# Fitting a nanobody to a charged helical surface on CutA

The site on CutA, a divalent-cation tolerance protein from a candidate division SR1 bacterium, posed a problem of mixed chemistry. Its helices presented leucines alongside both basic and acidic side chains, and an adjoining loop offered backbone groups and an aspartate. A binder had to cover the greasy parts while leaving the polar groups with partners or access to water.

Target sequence: MKILLTTYPNEAVKLRQLLTTLLKKKLIACANVMNYGKSYFLREGKIAKEEEKIILMKFPAAKEQELMSLIKELHPYDIPELIVLKPESIDNDYLKRGKEVTSE

Starting nanobody (VHH): EVKLVESGGGLVQPGGSLRLSCAASGSIASMKSVGWYRQTPGKQRDLVADIFASGTIFYGDSVKGRFTISRDNTKNTVYLQMNSLKPEDTAVYYCYGKYLNYPKYWGQGTQVTVSS

In silico complex, binder last:
């Protein structure tokens, strides 16, 4: 099981349908949606601020390429933030549940 | 630069149907997504339907099951079949398109009025 960190604009209907599509295809076990207030970054030498959501998705490692390909298509940003995290450890019962819900 | 032109709007009774068309001056096959939004006075534009290059489709909650988006890449045209229309569907309907690395393109809108 791996974790995908991404951000998403404040477009709740599209986000719900993205997540529903990923869940129905069994590409992710679950997603946590956090209503993040602001992102801070440099744009052309100036500090920029954007309001957006932070999304954590738990997914089976074997499905990483398919998940990334579909998210890149359906994500509204041209270059979405897509950061894969590998957990050092996962509770055994949680890992079993995640594998069951993503099994064909 | 792509130009989008909507047509097919008008007045219809509740329960009726309309079909909107959106003709693009450029290729819709190379768009990341193309679709329809609608706006009532004083409100933000709401998603009606969005179709992606792969054929994946997102619908707005209030129109799912009643509206169908489709496209013809050879004619560079996007369609919106609207069935079981309700007074709440009264709005200006905007076609839009999105190429990778370009701002969204918007049409000038077509009025749909469902009289009750």
């Amino acid at each position: 099981m791996k974790i995908l960190l991404t951000t998403y604009p404040n477009e709740a209907v599209k986000l719900r349908q993205l997540l529903t599509t990923l869940l129905k295809k069994k590409l992710i076990a679950c997603a946590n949606v956090m209503n993040y207030g602001k992102s801070y970054f440099l744009r052309e030498g100036k500090i920029a601020k954007e309001e957006e959501k932070i999304i954590l998705m738990k997914f089976p490692a074997a499905k990483e390429q398919e998940l990334m390909s579909l998210i890149k298509e359906l994500h509204p940003y041209d270059i979405p933030e897509l950061i894969v995290l590998k957990p050092e450890s996962i509770d055994n019962d949680y890992l079993k549940r995640g594998k069951e819900v993503t099994s064909e | 630069e792509v130009k989008l032109v909507e047509s097919g709007g008008g007045l219809v009774q509740p329960g009726g149907s309309l079909r909107l068309s959106c003709a693009a001056s450029g290729s819709i096959a190379s768009m990341k997504s193309v679709g329809w939004y609608r706006q009532t006075p004083g409100k933000q534009r709401d998603l009606v339907a969005d179709i992606f290059a792969s054929g994946t489709i997102f619908y707005g909650d209030s129109v799912k099951g009643r509206f169908t988006i489709s496209r013809d890449n050879t004619k560079n045209t996007v369609y919106l079949q609207m069935n079981s229309l309700k007074p709440e569907d009264t709005a200006v309907y905007y076609c839009y398109g999105k190429y990778l690395n370009y701002p969204k393109y918007w049409g000038q809108g077509t009025q749909v009025t469902v009289s009750s």

Residues are numbered sequentially along each chain, without an antibody numbering scheme. All structures were computed, and every change in binding reflects how a structure prediction model rated that variant's interface, with nothing measured.

In the starting model, the binder's CDR2 lay across the helices, with Phe52, Thr56 and Phe58 around target Leu74. Lys32 in CDR1 reached the target's backbone, CDR3 met target Asp78, and framework residues touched target Lys14 and Arg16. Each mutant was built on the best design so far, called the template, and compared with it.

## CDR2 and its neighbours

The first mutant combined Gly55Asp in CDR2 with Tyr99Lys in CDR3, and the modelled interface improved. Position 55 had no steady target contact before or after, and Lys99 gave up the tyrosine's faint touch on target Asp78. Elsewhere, the backbone of binder Ala53 gained a hydrogen bond to target Glu73. A small shift in CDR2 may have helped, but neither mutation could be credited separately. Both were carried forward.

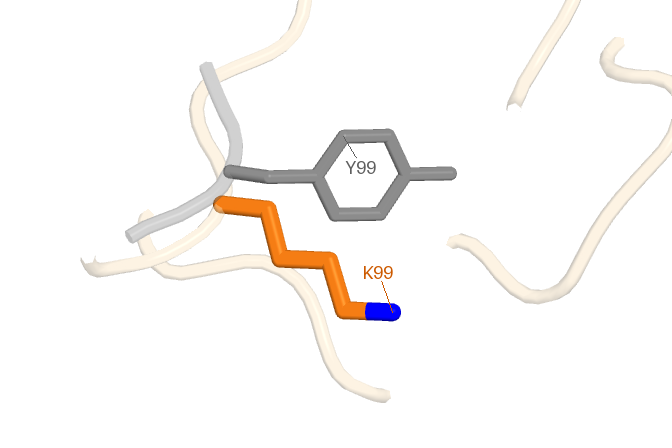
Tyr99Lys, with no target residue near enough to draw; close-ups show the old side chain in gray, the new one in orange and target residues in blue. Throughout, dashed lines are the polar contacts of just the one model drawn; the text goes by what most predictions agree on, which may be fewer bonds.

With Phe58Met and Tyr96Glu, predicted affinity decreased sharply, and the binder could no longer be placed reliably. Phe58 had rested against target Lys14, Gln17, Leu18 and Leu74, whereas Tyr96, at the base of CDR3, only grazed Lys14. Flexible methionine may have been a poor substitute for a flat ring, though the new acid could also have contributed.

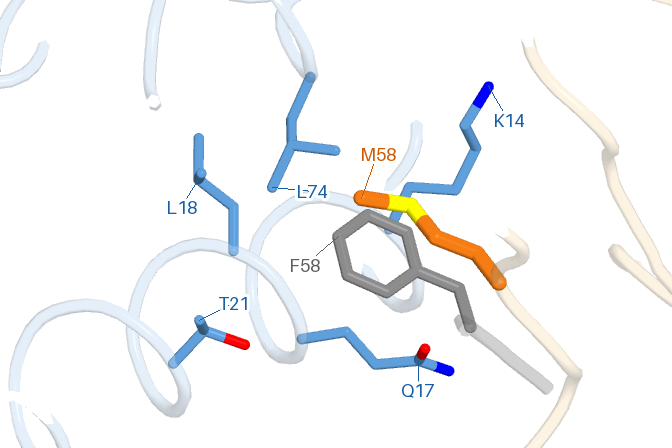
Phe58Met beside target Lys14, Gln17, Leu18, Thr21 and Leu74.

The mutant carrying Ser33Lys in CDR1 and Tyr59Phe in CDR2 was predicted to bind more tightly. Phe59 kept the backbone hydrogen bond to target Gln17, which needed no side-chain hydroxyl. Ser33 had made no steady contact, while Lys33 brought a like charge close to target Lys14, and binder Asp50 lost its salt bridge to that same lysine. These contacts did not explain the gain. Both mutations joined the template.

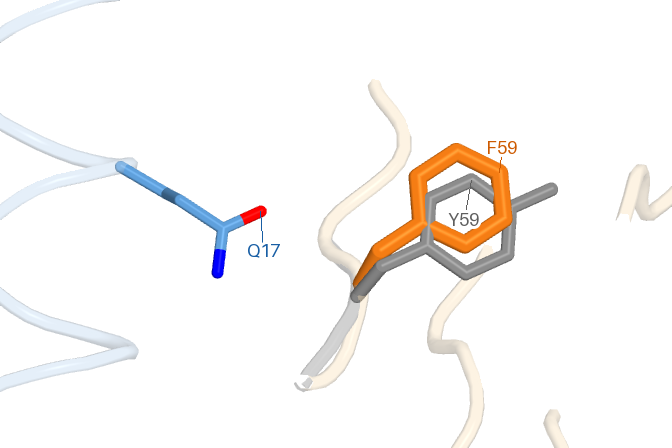
Tyr59Phe beside target Gln17.

Ser54Tyr, paired with the reversion Phe59Tyr, made the modelled interface deteriorate severely. Ser54 had hydrogen-bonded to target Glu73 through both backbone and side chain, and residue 59 through its backbone to Gln17, but the mutant had no dependable pose. Because earlier designs had docked with Tyr59, the likelier culprit was a bulky ring replacing a small hydrogen-bond donor at position 54.

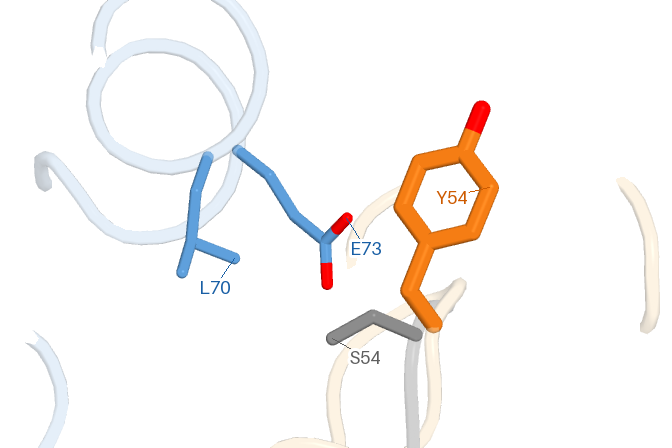
Ser54Tyr near target Leu70 and Glu73, with the mutant laid onto the template's pose.

## The helix end and the Asp78 loop

Lys32Ile was predicted to be very harmful on its own, leaving the binding mode uncertain. The lysine had lain against target Glu73 and hydrogen-bonded to the backbone of His75 and Tyr77, where the helix gave way to a loop. An ammonium group on a long tether suits backbone carbonyls in such a place. Isoleucine has neither the reach nor a side-chain donor, which probably accounted for the loss.

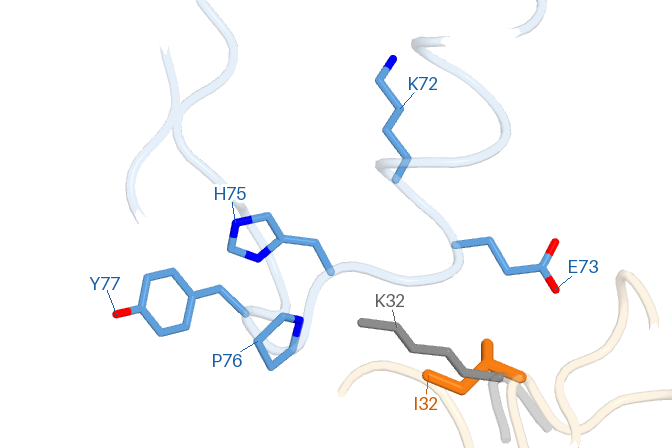
Lys32Ile with target Lys72, Glu73, His75, Pro76 and Tyr77.

Phe58Leu with Asn101Asp was predicted to bind much more weakly, and no convincing complex emerged. Leucine offered less surface than Phe58 to the patch around target Leu18 and Leu74. In CDR3, Asn101 had made a backbone hydrogen bond to target Asp78, so aspartate there risked putting two acids together. Either effect could have been responsible.

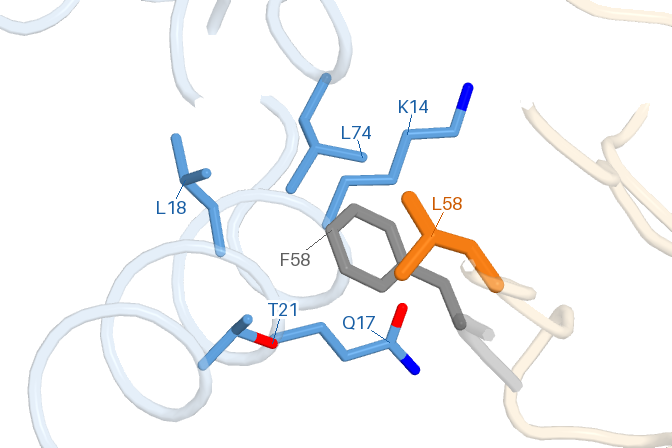
Phe58Leu among target Lys14, Gln17, Leu18, Thr21 and Leu74.

Predicted affinity decreased for Asp50Glu with Lys98Asn. The longer Glu50 formed a salt bridge with target Lys14, which Asp50 had only brushed in the template. Meanwhile, the bridge from binder Lys98 to target Asp78 disappeared, and Asn98 found no steady partner. The trade suggested that the CDR3 ion pair was worth more, although the two mutations were not separated.

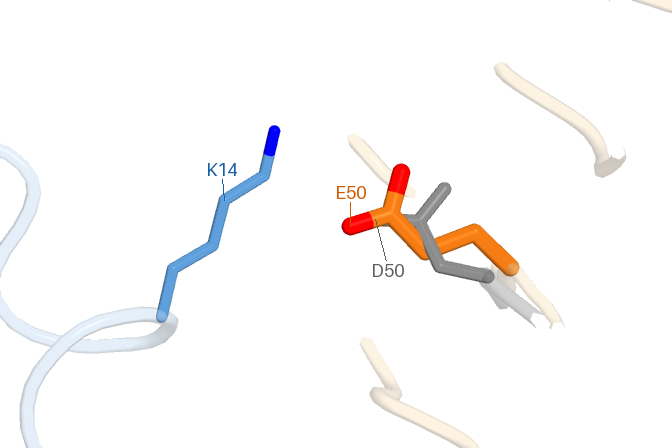
Asp50Glu beside target Lys14.

Ala53Gly removed just a methyl group from CDR2, yet the modelled interface deteriorated drastically and the pose became unreliable. Ala53 had bonded to target Glu73 through its backbone, something glycine can also do in principle. Glycine's extra freedom may have loosened the turn that held this bond in place.

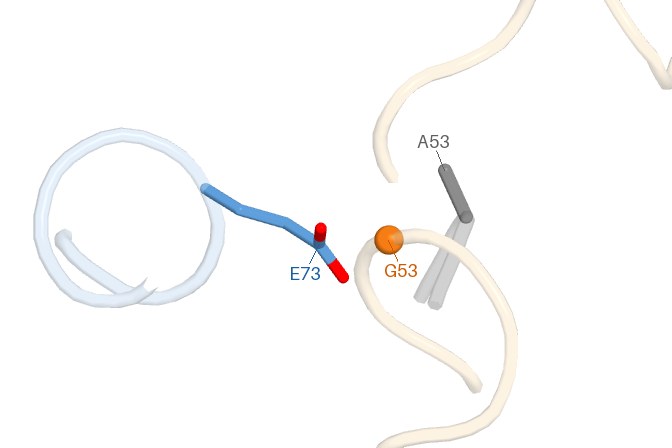
Ala53Gly near target Glu73, with the mutant laid onto the template's pose.

The CDR3 pair Asn101Trp and Tyr102Ser was predicted to be strongly harmful. Trp101 kept the backbone hydrogen bond to target Asp78 and added packing against Asp78 and Ile79. Ser102 was as marginal a contact for Asp78 as the tyrosine had been, and binder Asp50 regained its salt bridge to target Lys14. The contacts gave no reason for the decline, so a richer set of interactions was no guarantee of a better prediction.

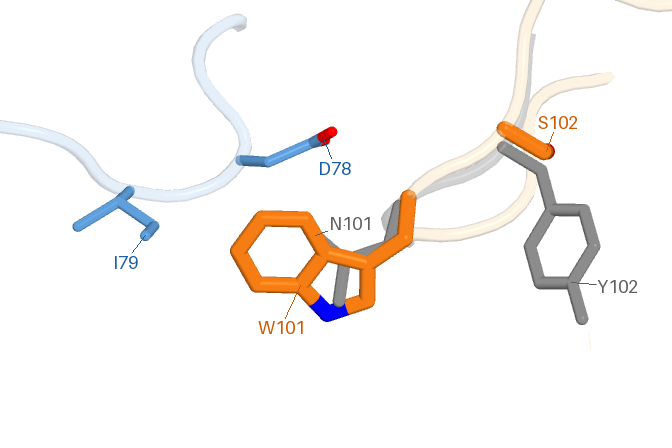
Asn101Trp and Tyr102Ser with target Asp78 and Ile79.

## The hydrophobic patch around Leu74

Phe52Arg and Tyr102Lys together caused a steep decrease in predicted affinity, with no trustworthy pose. The CDR2 ring of Phe52 had covered target Glu73 and Leu74, while Tyr102 had hardly reached Asp78. Both new cations might seem well matched to the nearby acids, but arginine also put a charge where a ring had shielded a leucine. That was a plausible cost, though it was not isolated.

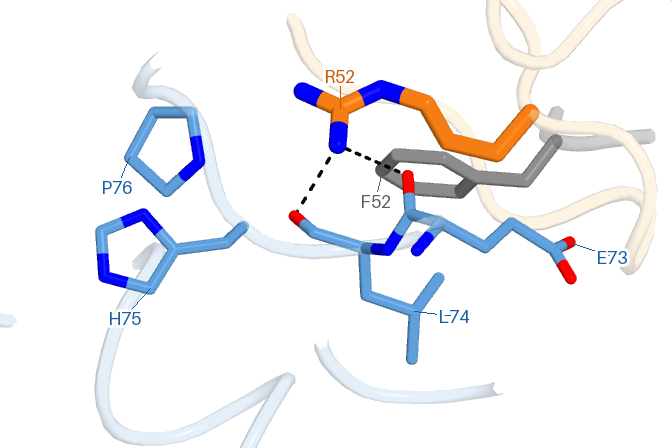
Phe52Arg with target Glu73, Leu74, His75 and Pro76.

Phe58Tyr plus Lys98His made the modelled interface deteriorate badly, and the binder lacked a settled position. Tyrosine kept the ring but added a hydroxyl that may have been hard to fit near target Leu18 and Leu74. Histidine, shorter than lysine and mostly neutral, was unlikely to maintain the salt bridge to target Asp78. The pairing left the effect of the hydroxyl unresolved.

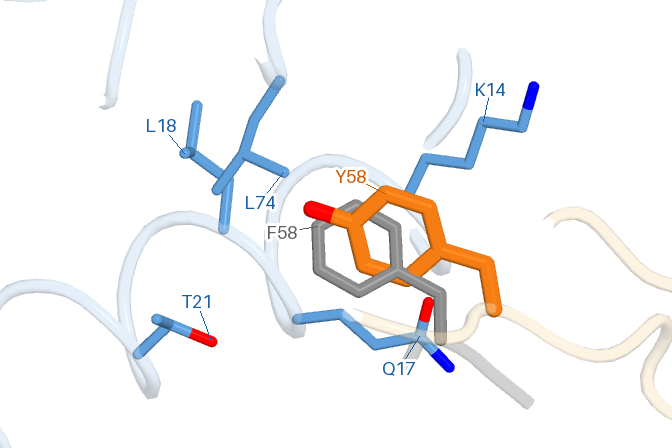
Phe58Tyr against target Lys14, Gln17, Leu18, Thr21 and Leu74.

The Lys32Leu and Phe58Leu mutant was predicted to bind far more weakly and could not be docked with confidence. It removed the amine that had bonded to the backbone of target His75 and Tyr77, and also shrank the side chain covering Leu18 and Leu74. This agreed with the earlier changes at both positions without showing which mattered more.

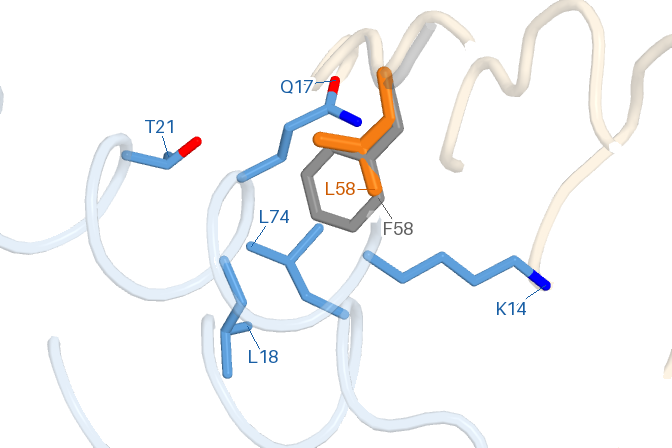
Phe58Leu near target Lys14, Gln17, Leu18, Thr21 and Leu74, with the mutant laid onto the template's pose.

Thr56Val, a single mutation in CDR2, was predicted to be helpful. Threonine had packed against target Leu74, and valine kept that contact while also reaching Thr21. The two side chains have nearly the same shape, so exchanging a hydroxyl for a methyl probably extended the nonpolar surface without disturbing the loop. Val56 became part of the template.

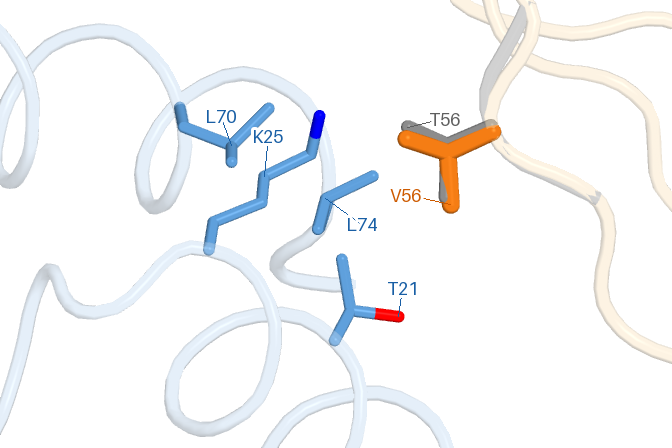
Thr56Val with target Thr21, Lys25, Leu70 and Leu74.

For Phe52Trp with Leu100Phe, predicted affinity decreased heavily and the placement was uncertain. Phe52 had fitted against target Glu73 and Leu74, and Leu100 in CDR3 against Asp78. Both replacements were still hydrophobic but larger, so crowding at either site was a reasonable suspicion.

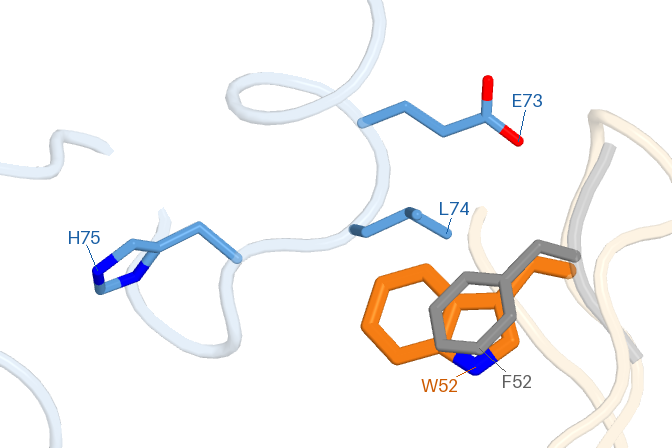
Phe52Trp beside target Glu73, Leu74 and His75.

## The CDR2 strands facing Lys14 and Gln17

Asp50Val with Ile57Tyr led to a major deterioration of the modelled interface, which lost any well-defined pose. In the template, Asp50 made only glancing contact with target Lys14, and Ile57 with Gln17, so the direct contacts explained little. Valine did remove an acid near target Lys14 and binder Lys33, and tyrosine may have disturbed the shape of CDR2.

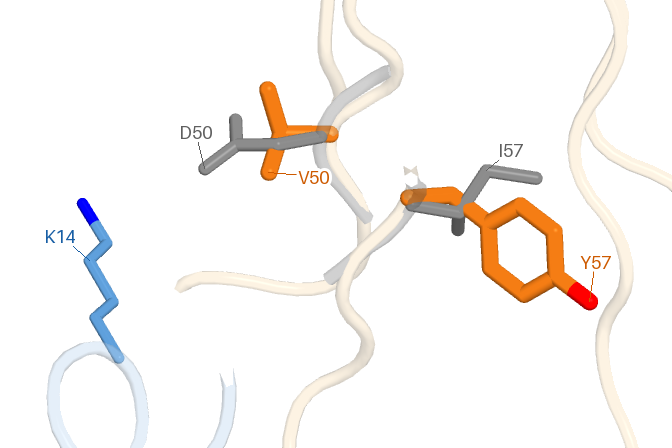
Ile57Tyr and Asp50Val near target Lys14, with the mutant laid onto the template's pose.

Phe58Val alone was predicted to bind much more weakly, with no credible docking arrangement. A short, branched side chain presumably could not span target Lys14, Gln17, Leu18 and Leu74 as the ring had. This isolated the importance of position 58 and was consistent with the paired mutants containing methionine, leucine or tyrosine there.

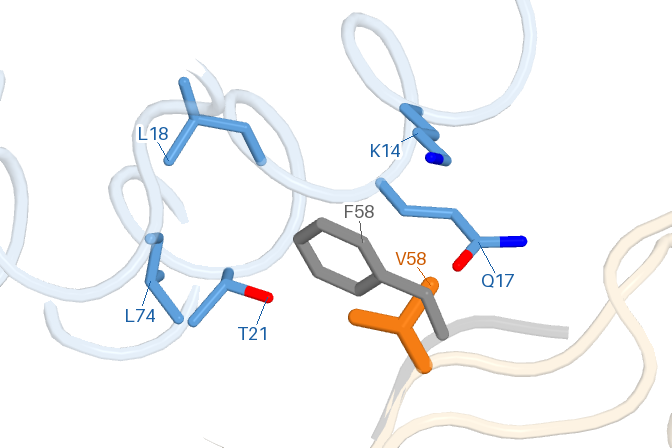
Phe58Val facing target Lys14, Gln17, Leu18, Thr21 and Leu74.

Ile57Leu was predicted to be highly harmful, and the binder's position became unresolved. Ile57 had scarcely met target Gln17, so lost contact was an unlikely explanation. It sat between Val56 and Phe58, and its beta-branched side chain may have steadied the strand that presented them. Leucine and the tyrosine tried earlier both lack that branching.

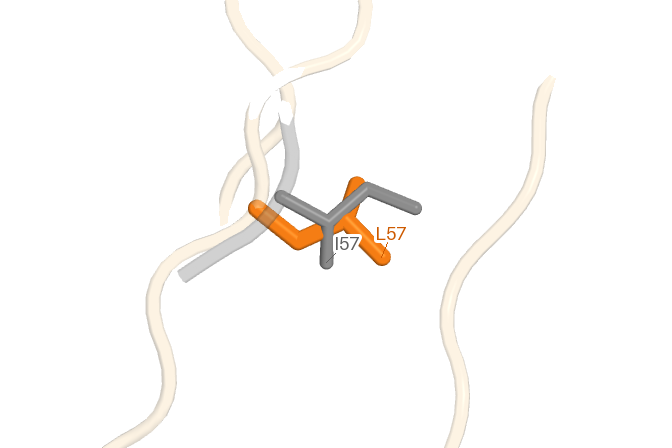
Ile57Leu, with no target residue close enough to be drawn.

## The complete interface

The best design carried Ser33Lys, Gly55Asp, Thr56Val, Tyr59Phe and Tyr99Lys. It was predicted to bind far more tightly than the starting nanobody, with a confidently modelled interface.

Final sequence: EVKLVESGGGLVQPGGSLRLSCAASGSIASMKKVGWYRQTPGKQRDLVADIFASDVIFFGDSVKGRFTISRDNTKNTVYLQMNSLKPEDTAVYYCYGKKLNYPKYWGQGTQVTVSS

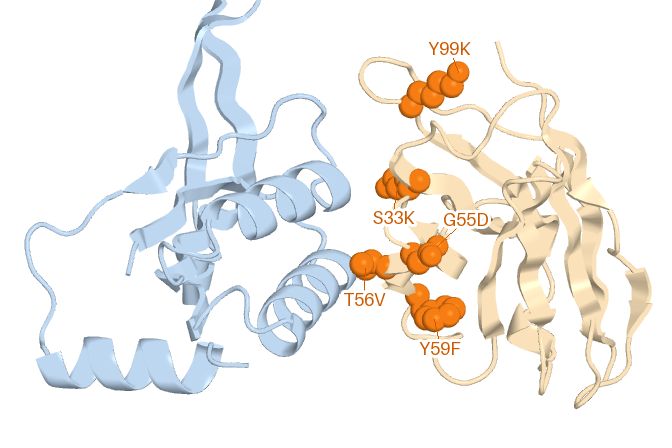
The whole final complex, with the target in pale blue, the binder in pale orange and side chains that differ from the start as orange spheres.

The predictions favored a closely fitted nonpolar face over target Leu18, Thr21 and Leu74, made of phenylalanine at binder positions 52 and 58 and valine at 56. Around it, they favored Lys32 for the target backbone at the helix end, a small donor such as Ser54 for target Glu73, and Lys98 for target Asp78. The evidence for positions 52, 54 and 98 came only from paired mutations. Binder Tyr37, Leu47 and Asp61 engaged target Lys14 and Arg16 but were never varied.

The predictions argued against an aliphatic residue at 32, a smaller one at 58 and, less certainly, extra bulk at 52, 54, 100 or 101. Restoring the salt bridge from position 50 to target Lys14 did not rescue either mutant that had it. Ala53 and Ile57 were best left alone despite their slight side-chain contact, probably because they held CDR2 in the shape this surface required.